Minibinder variants against a Bacteroidota response regulator receiver protein

The target is a response regulator receiver protein from Bacteroidota.

Target sequence: MIKSNPKIFIVDDELLLSEMLTDYLKDQYEGFQIQSFSTGEACLQSLGEQPDVVVLDYYLNSKERDAANGIDILKQIKKRKRALPVIMLSSQESYGTAAQTIMYGAVHYVIKGQDAFKEIFELIKANV

Starting binder sequence: FSSAAFRVEVKDELVADTLEFVLSNVPGAGVIKEPDGWILAVEEGSAEEALDVLSEMIRELKDYGSEEVRDRIEMFEDIYDKLDSLYNN

Backbone model:
């Protein structure tokens, strides 16, 4: 399926990464409308803008409280917008973390690394 | 071919989806949809790798999983035990 101007939410408290991913995606397709959020709460407050896909960092809070903060935001997104595709992004390679994100409704789990941006782009294309 | 594949019944859709995803890189392991459930099918040559992946996944879910996941951990453990029994007799 192809939408001419898909709206993409990026939720990651690492501002440099969000900027780099935004630049990468715009280089791939100028039609992407990209909005970044440094907190899950800001993303949740903006869901009424009807994003077509969310790229969600697994570790949203740099405080060491509950390293899986992104899971909580994923659950809340799916409670409000069950059909909204969510791509999880994480620095951690683990079968259990991936399983948990799939069980809570994420469409995919991407490991931060050299090919992550390309993988995210391909996943966005598959889901918009 | 393959009358030799080990088969384990799966009754929960989320468990089946998770198995399919987590085992996607294990050649010879997959999930077959049926009218009233799913089947985890694992060729004998892939059973050790499938069991290793399932074991690591279960361990991590027990370490990090929330309460909402807990009932499904038992389903994964049951599936692991059945596959292990078929593979090791």
């Amino acid at each position: 399926m192809i939408k001419s101007n898909p709206k993409i939410f990026i939720v990651d408290d690492e501002l440099l990464l969000s900027e780099m991913l935004t630049d990468y995606l715009k280089d791939q397709y100028e039609g992407f409308q990209i909005q970044s959020f440094s907190t899950g709460e800001a993303c949740l407050q903006s869901l009424g803008e009807q994003p077509d896909v969310v790229v969600l960092d697994y570790y949203l809070n740099s405080k060491e409280r509950d390293a899986a903060n992104g899971i909580d935001i994923l659950k809340q997104i799916k409670k409000r917008k069950r059909a909204l595709p969510v791509i999880m992004l994480s620095s951690q390679e683990s079968y259990g973390t991936a399983a948990q994100t799939i069980m809570y409704g994420a469409v995919h789990y991407v490991i931060k690394g050299q090919d992550a941006f390309k993988e995210i782009f391909e996943l966005i294309k598959a889901n918009v | 071919f393959s009358s030799a594949a080990f088969r384990v019944e799966v009754k929960d859709e989320l468990v089946a989806d998770t198995l399919e995803f987590v085992l996607s890189n294990v050649p010879g392991a997959g999930v077959i949809k049926e009218p009233d459930g799913w089947i985890l099918a694992v060729e004998e040559g892939s059973a050790e790798e499938a069991l290793d992946v399932l074991s690591e996944m279960i361990r991590e879910l027990k370490d990090y999983g929330s309460e909402e996941v807990r009932d499904r951990i038992e389903m994964f453990e049951d599936i692991y035990d059945k596959l292990d029994s078929l593979y090791n007799n």

All structures here are computed models of the binder with its target, and all binding outcomes are predictions drawn from them, not measurements.

Trial 1 changes M to F at position 57, in helix 2 of the binder, and predicted binding is reduced. Neither the starting design nor this variant can be placed reliably on the target, so contacts cannot explain the difference. The starting design remains the parent.

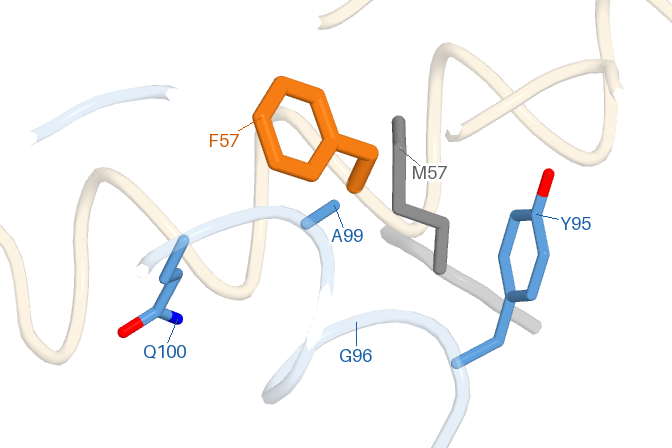
M to F at binder position 57 near target Y95, G96, A99 and Q100, with the old side chain in gray, the new one in orange and target residues in blue. In every panel, a dashed line is a polar contact in that particular model; a bond that most other predictions lack is treated as absent in the text.

Trial 2 changes V to L at position 69, in helix 3. Predicted binding is greatly improved. Where the parent has no dependable placement, this variant settles with L69 against target M103 and Y104. Leucine reaches one carbon farther than valine and generally suits a helix better, and either property could help it meet this hydrophobic patch. The variant becomes the parent.

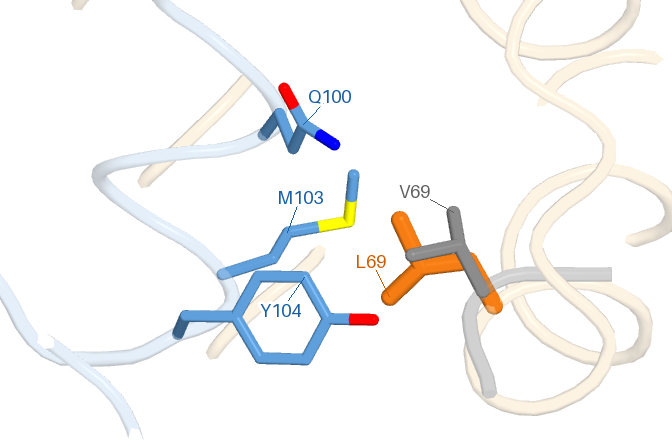
V to L at binder position 69, with target Q100, M103 and Y104.

Trial 3, F to Q at position 21 in helix 1, is favored by the calculation. The phenylalanine lies against target A98, I102, H108 and Y109. Glutamine covers less, staying against I102 and H108, but adds hydrogen bonds to H108 and the backbone of Y109. This target strand appears to reward a polar partner, which a plain aromatic ring cannot supply. Q21 is carried forward.

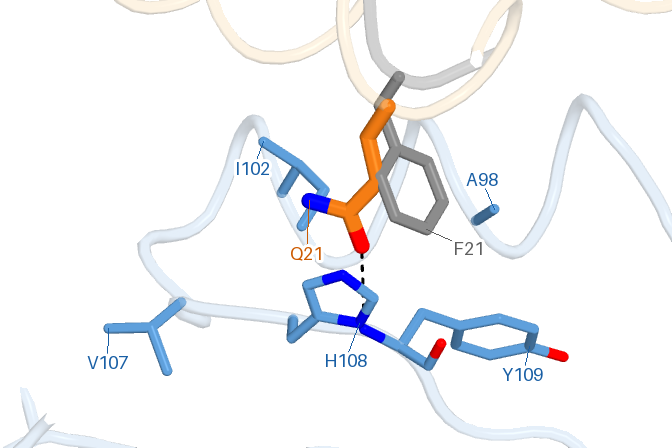
F to Q at binder position 21, with target A98, I102, H108 and Y109.

In trial 4, V to E at position 53 in helix 2 reduces predicted binding. Valine rests against target Y95, and glutamate keeps that contact while adding a hydrogen bond to it. Elsewhere, binder Q21 moves its backbone hydrogen bond from target Y109 to V107. The cost of partly burying a charge, or the shift along the strand, may outweigh the new bond. The parent keeps V53.

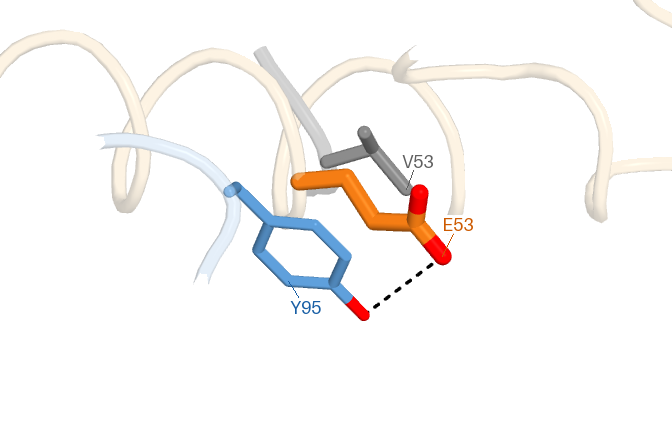
V to E at binder position 53, beside target Y95.

Trial 5 makes two mutations in helix 1, L to P at position 14 and D to R at position 17, and predicted binding is improved. L14 sits against target M103, whereas proline only grazes I102 and M103. D17 hardly reaches target I102, whereas arginine lies along it and hydrogen bonds to the backbone of A106. Binder V22 loses contact with target A99. The longer reach of arginine is a plausible source of the gain, but neither mutation is tested alone. Both enter the parent.

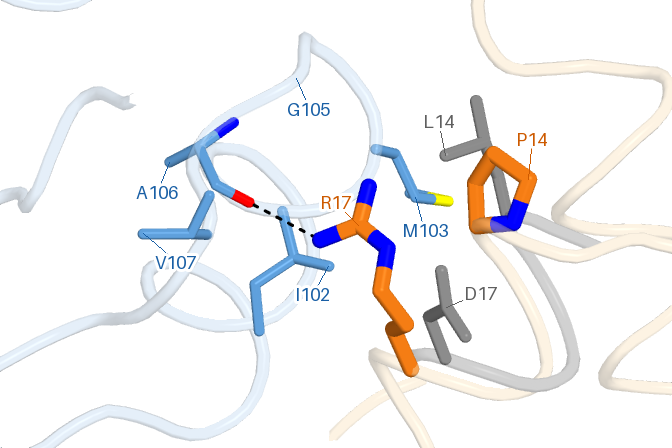
L to P at binder position 14 and D to R at position 17, with target I102, M103 and A106.

Trial 6 changes E to N at position 60, in helix 2, and the calculation disfavors it. Glutamate lies against target G96 and hydrogen bonds to S94 and the backbone of Y95 and G96, where a target helix begins. Asparagine keeps all of this except the bond to Y95. The first turn of a helix exposes backbone NH groups that suit a negative charge, so a shorter, neutral side chain probably caps it less well. E60 stays.

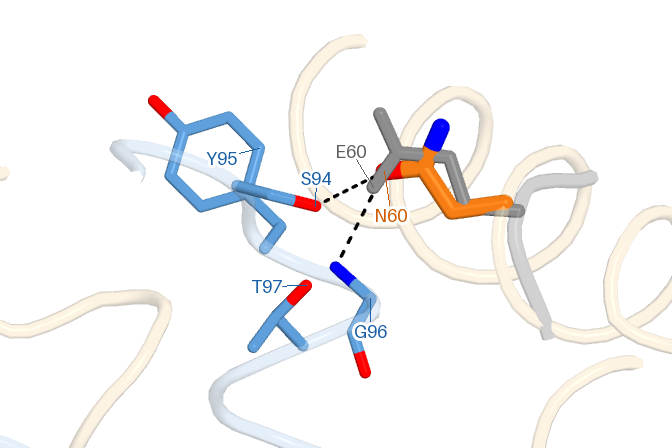
E to N at binder position 60, with target S94, Y95, G96 and T97.

Trial 7 pairs Q to R at position 21, in helix 1, with M to A at position 57, in helix 2. Predicted binding is sharply reduced. Arginine touches target Y109 and keeps the bond to its backbone, but gives up I102 and H108. Methionine spans target Y95 and A99, while alanine reaches only Y95.

The effects spread along the binder: E60 loses its bond to the target Y95 backbone, L61 leaves target G96, and R72 no longer rests on target M103. New contacts from binder T18 to target I102 and M103, and from binder V22 to target A99, evidently do not compensate. The binder seems to sit differently, and either mutation could be responsible. Neither is kept.

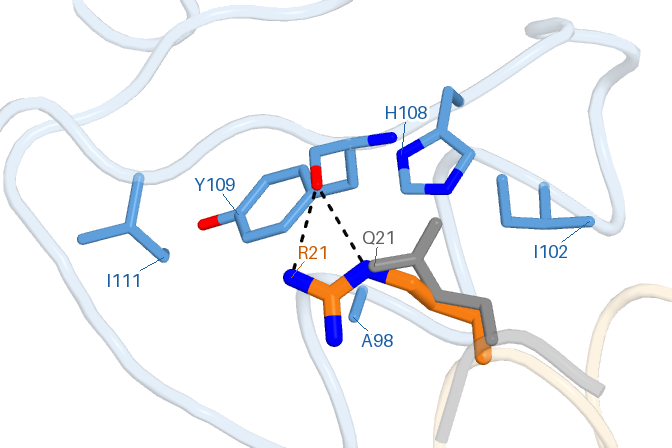
Q to R at binder position 21, with target A98, I102, H108 and Y109.

Trial 8 combines E to T at position 60 with Y to T at position 64, both in helix 2, and is disfavored by the calculation. T60 still touches target G96 but makes none of glutamate's hydrogen bonds. Y64 covers target G96, T97 and Q100 and hydrogen bonds to the side chain and backbone of T97, while T64 only brushes Q100. Threonine looks too short for these interactions, though the trial does not separate the two losses. The parent stands.

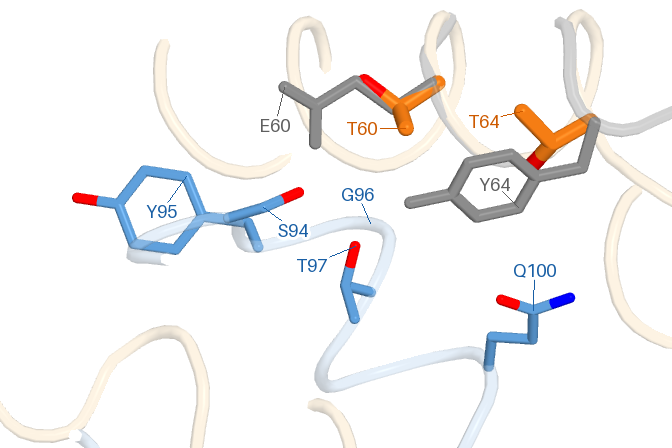
E to T at binder position 60 and Y to T at position 64, with target S94, G96, T97 and Q100.

With V to I at position 22 in helix 1, trial 9 leaves predicted binding essentially unchanged. Valine rests on target Y95, and isoleucine, though larger, makes only glancing contact with it. Binder L69 meanwhile picks up target Q100. These small shifts may offset each other or simply matter little. V22 is retained.

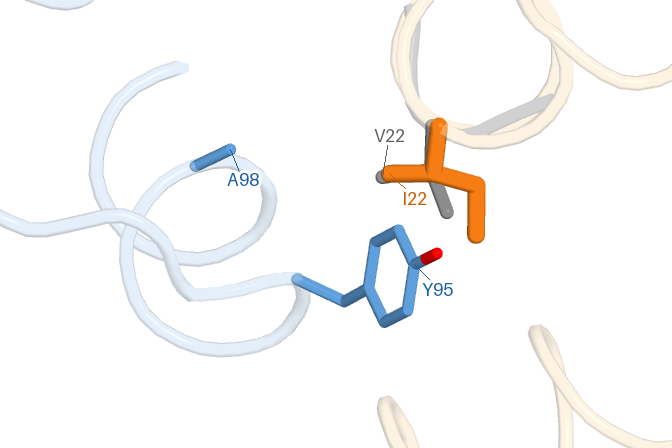
V to I at binder position 22, with target Y95 and A98.

Trial 10 changes Q to Y at position 21, and predicted binding is about the same as the parent's. Tyrosine loses the hydrogen bond to target H108, keeps the one to the Y109 backbone, and spreads over A98, I102, H108 and Y109. It covers the same residues as the earlier phenylalanine while still bonding to the strand, which supports the idea that a polar group is useful here. Q21 remains in the parent.

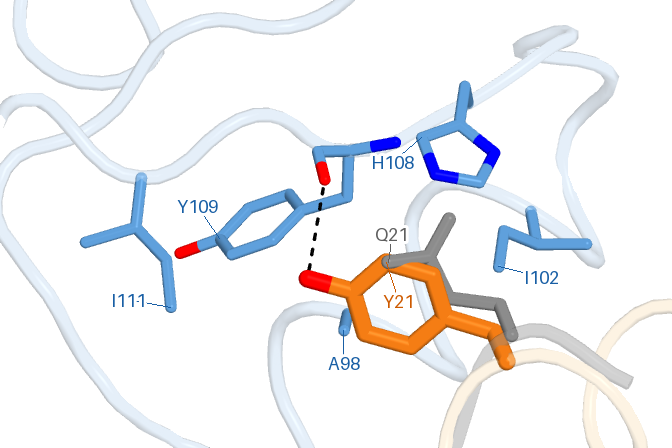
Q to Y at binder position 21, with target A98, I102, H108 and Y109.

Trial 11, Y to N at position 64 in helix 2, has no clear effect on predicted binding. Asparagine gives up the ring's contacts with target G96 and T97, including the hydrogen bonds to T97, and scarcely reaches Q100. The contacts do not explain this tolerance, and Y64 apparently contributes less than its footprint suggests. The mutation is not carried forward.

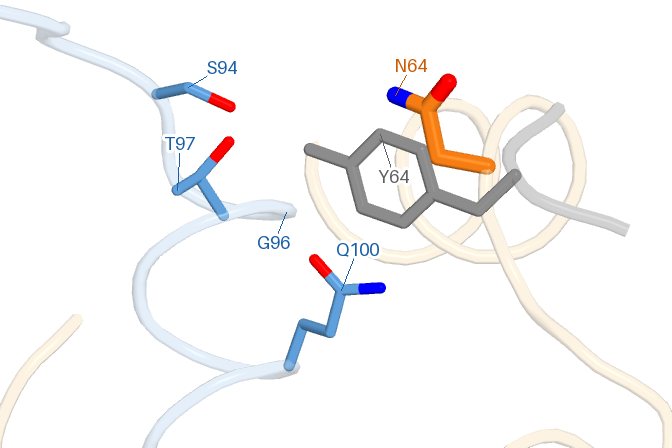
Y to N at binder position 64, with target G96, T97 and Q100.

Trial 12 joins E to R at position 60, in helix 2, with R to H at position 72, in helix 3. The calculation strongly disfavors the pair. R60 touches target G96 but has no hydrogen bonds to S94 or the nearby backbone. H72 stays against target M103 without arginine's bond to its backbone. Binder L61 also loses target G96 and M103, while binder P14 settles onto M103. A positive charge should be a poor match for the start of a helix, but its share of the loss is not isolated. Both mutations are dropped.

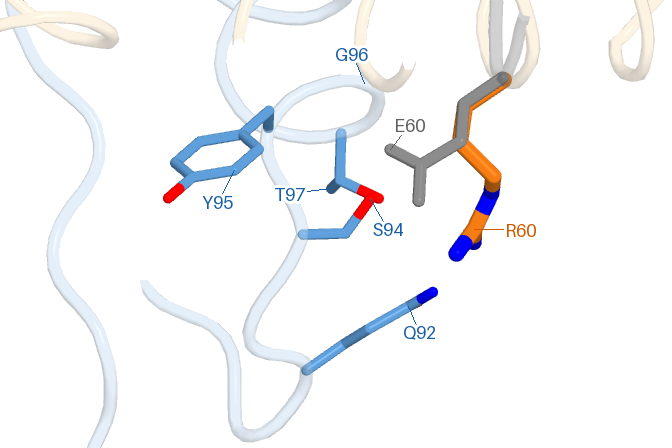
E to R at binder position 60, with target S94, Y95, G96 and T97.

In trial 13, E to D at position 56 in helix 2 leaves predicted binding roughly level. Glutamate lies against target Y95, and the shorter aspartate keeps the charge but nearly loses the contact. That contact therefore seems to be a minor one. The parent keeps E56.

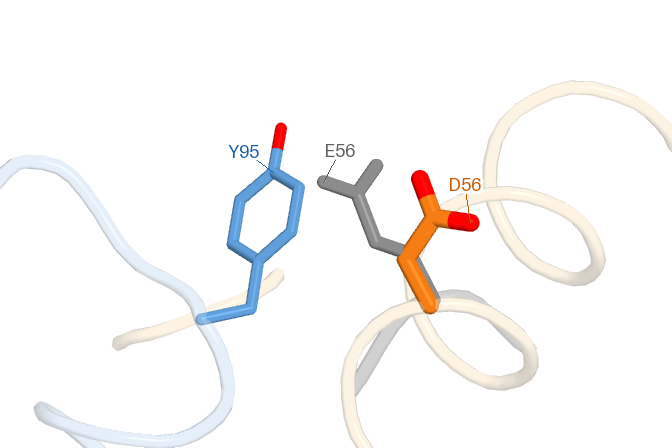
E to D at binder position 56, beside target Y95.

Trial 14 changes E to A at position 60, and predicted binding is greatly reduced. Alanine cannot make the hydrogen bonds to target S94 or the backbone of Y95 and G96, and it only skims G96. Binder L61 loses its contact with target G96 as well. Asparagine, which keeps part of the network, costs less, so the two single mutations together suggest that capping this target helix matters a great deal. E60 is retained.

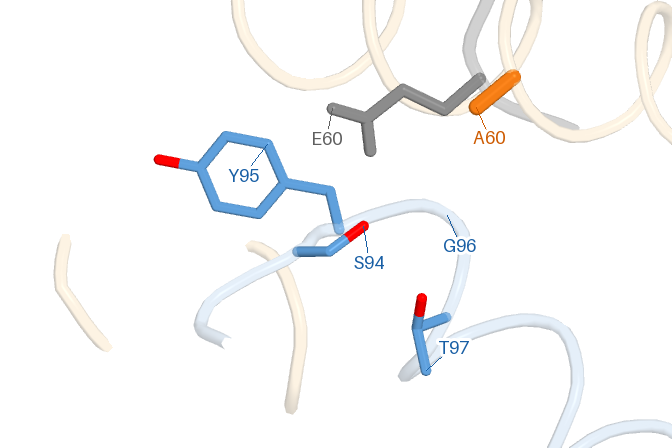
E to A at binder position 60, with target S94, Y95, G96 and T97.

Trial 15 combines Y to E at position 64, in helix 2, with L to F at position 69, in helix 3. Predicted binding is about unchanged. E64 replaces tyrosine's broad contact with a hydrogen bond to target Q100, and F69 keeps target M103 and Y104 while adding Q100. Binder L61 loses target Q100, binder S66 loses its hydrogen bond to target Y104, and the salt bridge between binder E68 and target K75 opens. Gains may balance losses, but the separate effects are unknown. Neither mutation enters the parent.

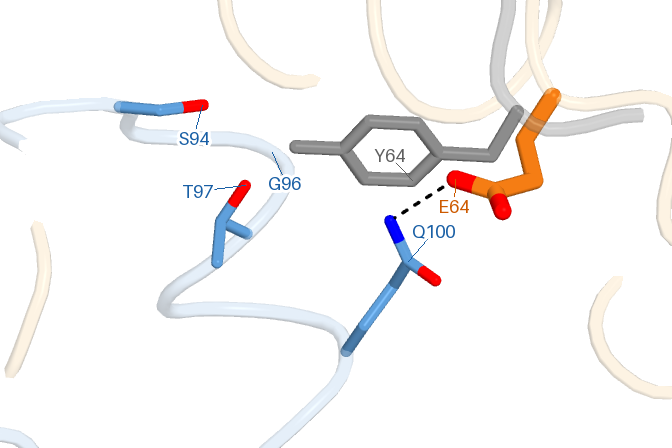
Y to E at binder position 64, with target G96, T97 and Q100.

Trial 16, E to M at position 68 in helix 3, is strongly disfavored by the calculation. Glutamate forms a salt bridge with target K75 and both hydrogen bonds to and lies against target Y104. Methionine is uncharged and keeps only a faint contact with Y104. Because the salt bridge also disappears in trial 15 without a net penalty, the cost here may come from losing Y104, or both partners together. E68 stays.

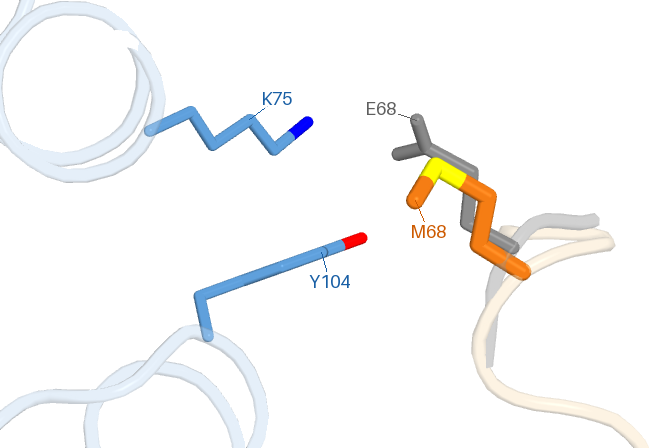
E to M at binder position 68, with target K75 and Y104.

The best design overall is the variant from trial 5, whose predicted binding is greatly improved over the start and whose interface is modeled with confidence. It carries L to P at position 14, D to R at position 17, F to Q at position 21 and V to L at position 69.

Final binder sequence: FSSAAFRVEVKDEPVARTLEQVLSNVPGAGVIKEPDGWILAVEEGSAEEALDVLSEMIRELKDYGSEELRDRIEMFEDIYDKLDSLYNN

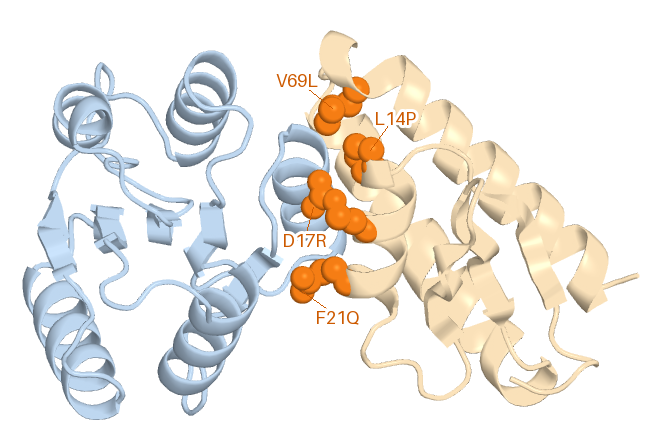
The whole final complex, with the target in pale blue, the binder in pale orange and the side chains that differ from the start as orange spheres.

The predictions favor a binder that covers the target helix from Y95 to Y104 with mostly nonpolar side chains. Binder V22, V53 and M57 gather around target Y95, while binder L61, L69 and F76 meet target M103. At position 69, leucine is strongly preferred to valine, and phenylalanine is tolerated in the one pairing tried.

Around this core, the calculation favors well-placed polar groups. The clearest are glutamate at binder position 60, facing target S94 and the start of the helix, and glutamate at position 68, facing target K75 and Y104. Position 21 does best with glutamine or tyrosine, which both touch target I102 and H108 and hydrogen bond to the strand. Binder R17 and R72 reach the target backbone, although each is tested only alongside another mutation.

Binder positions 22 and 56 accept conservative changes, and position 64 accepts asparagine despite the lost contacts. The predictions argue against shortening or neutralizing E60, replacing E68 with methionine, and putting glutamate at position 53 beside target Y95. They also disfavor R21 combined with A57, and R60 combined with H72.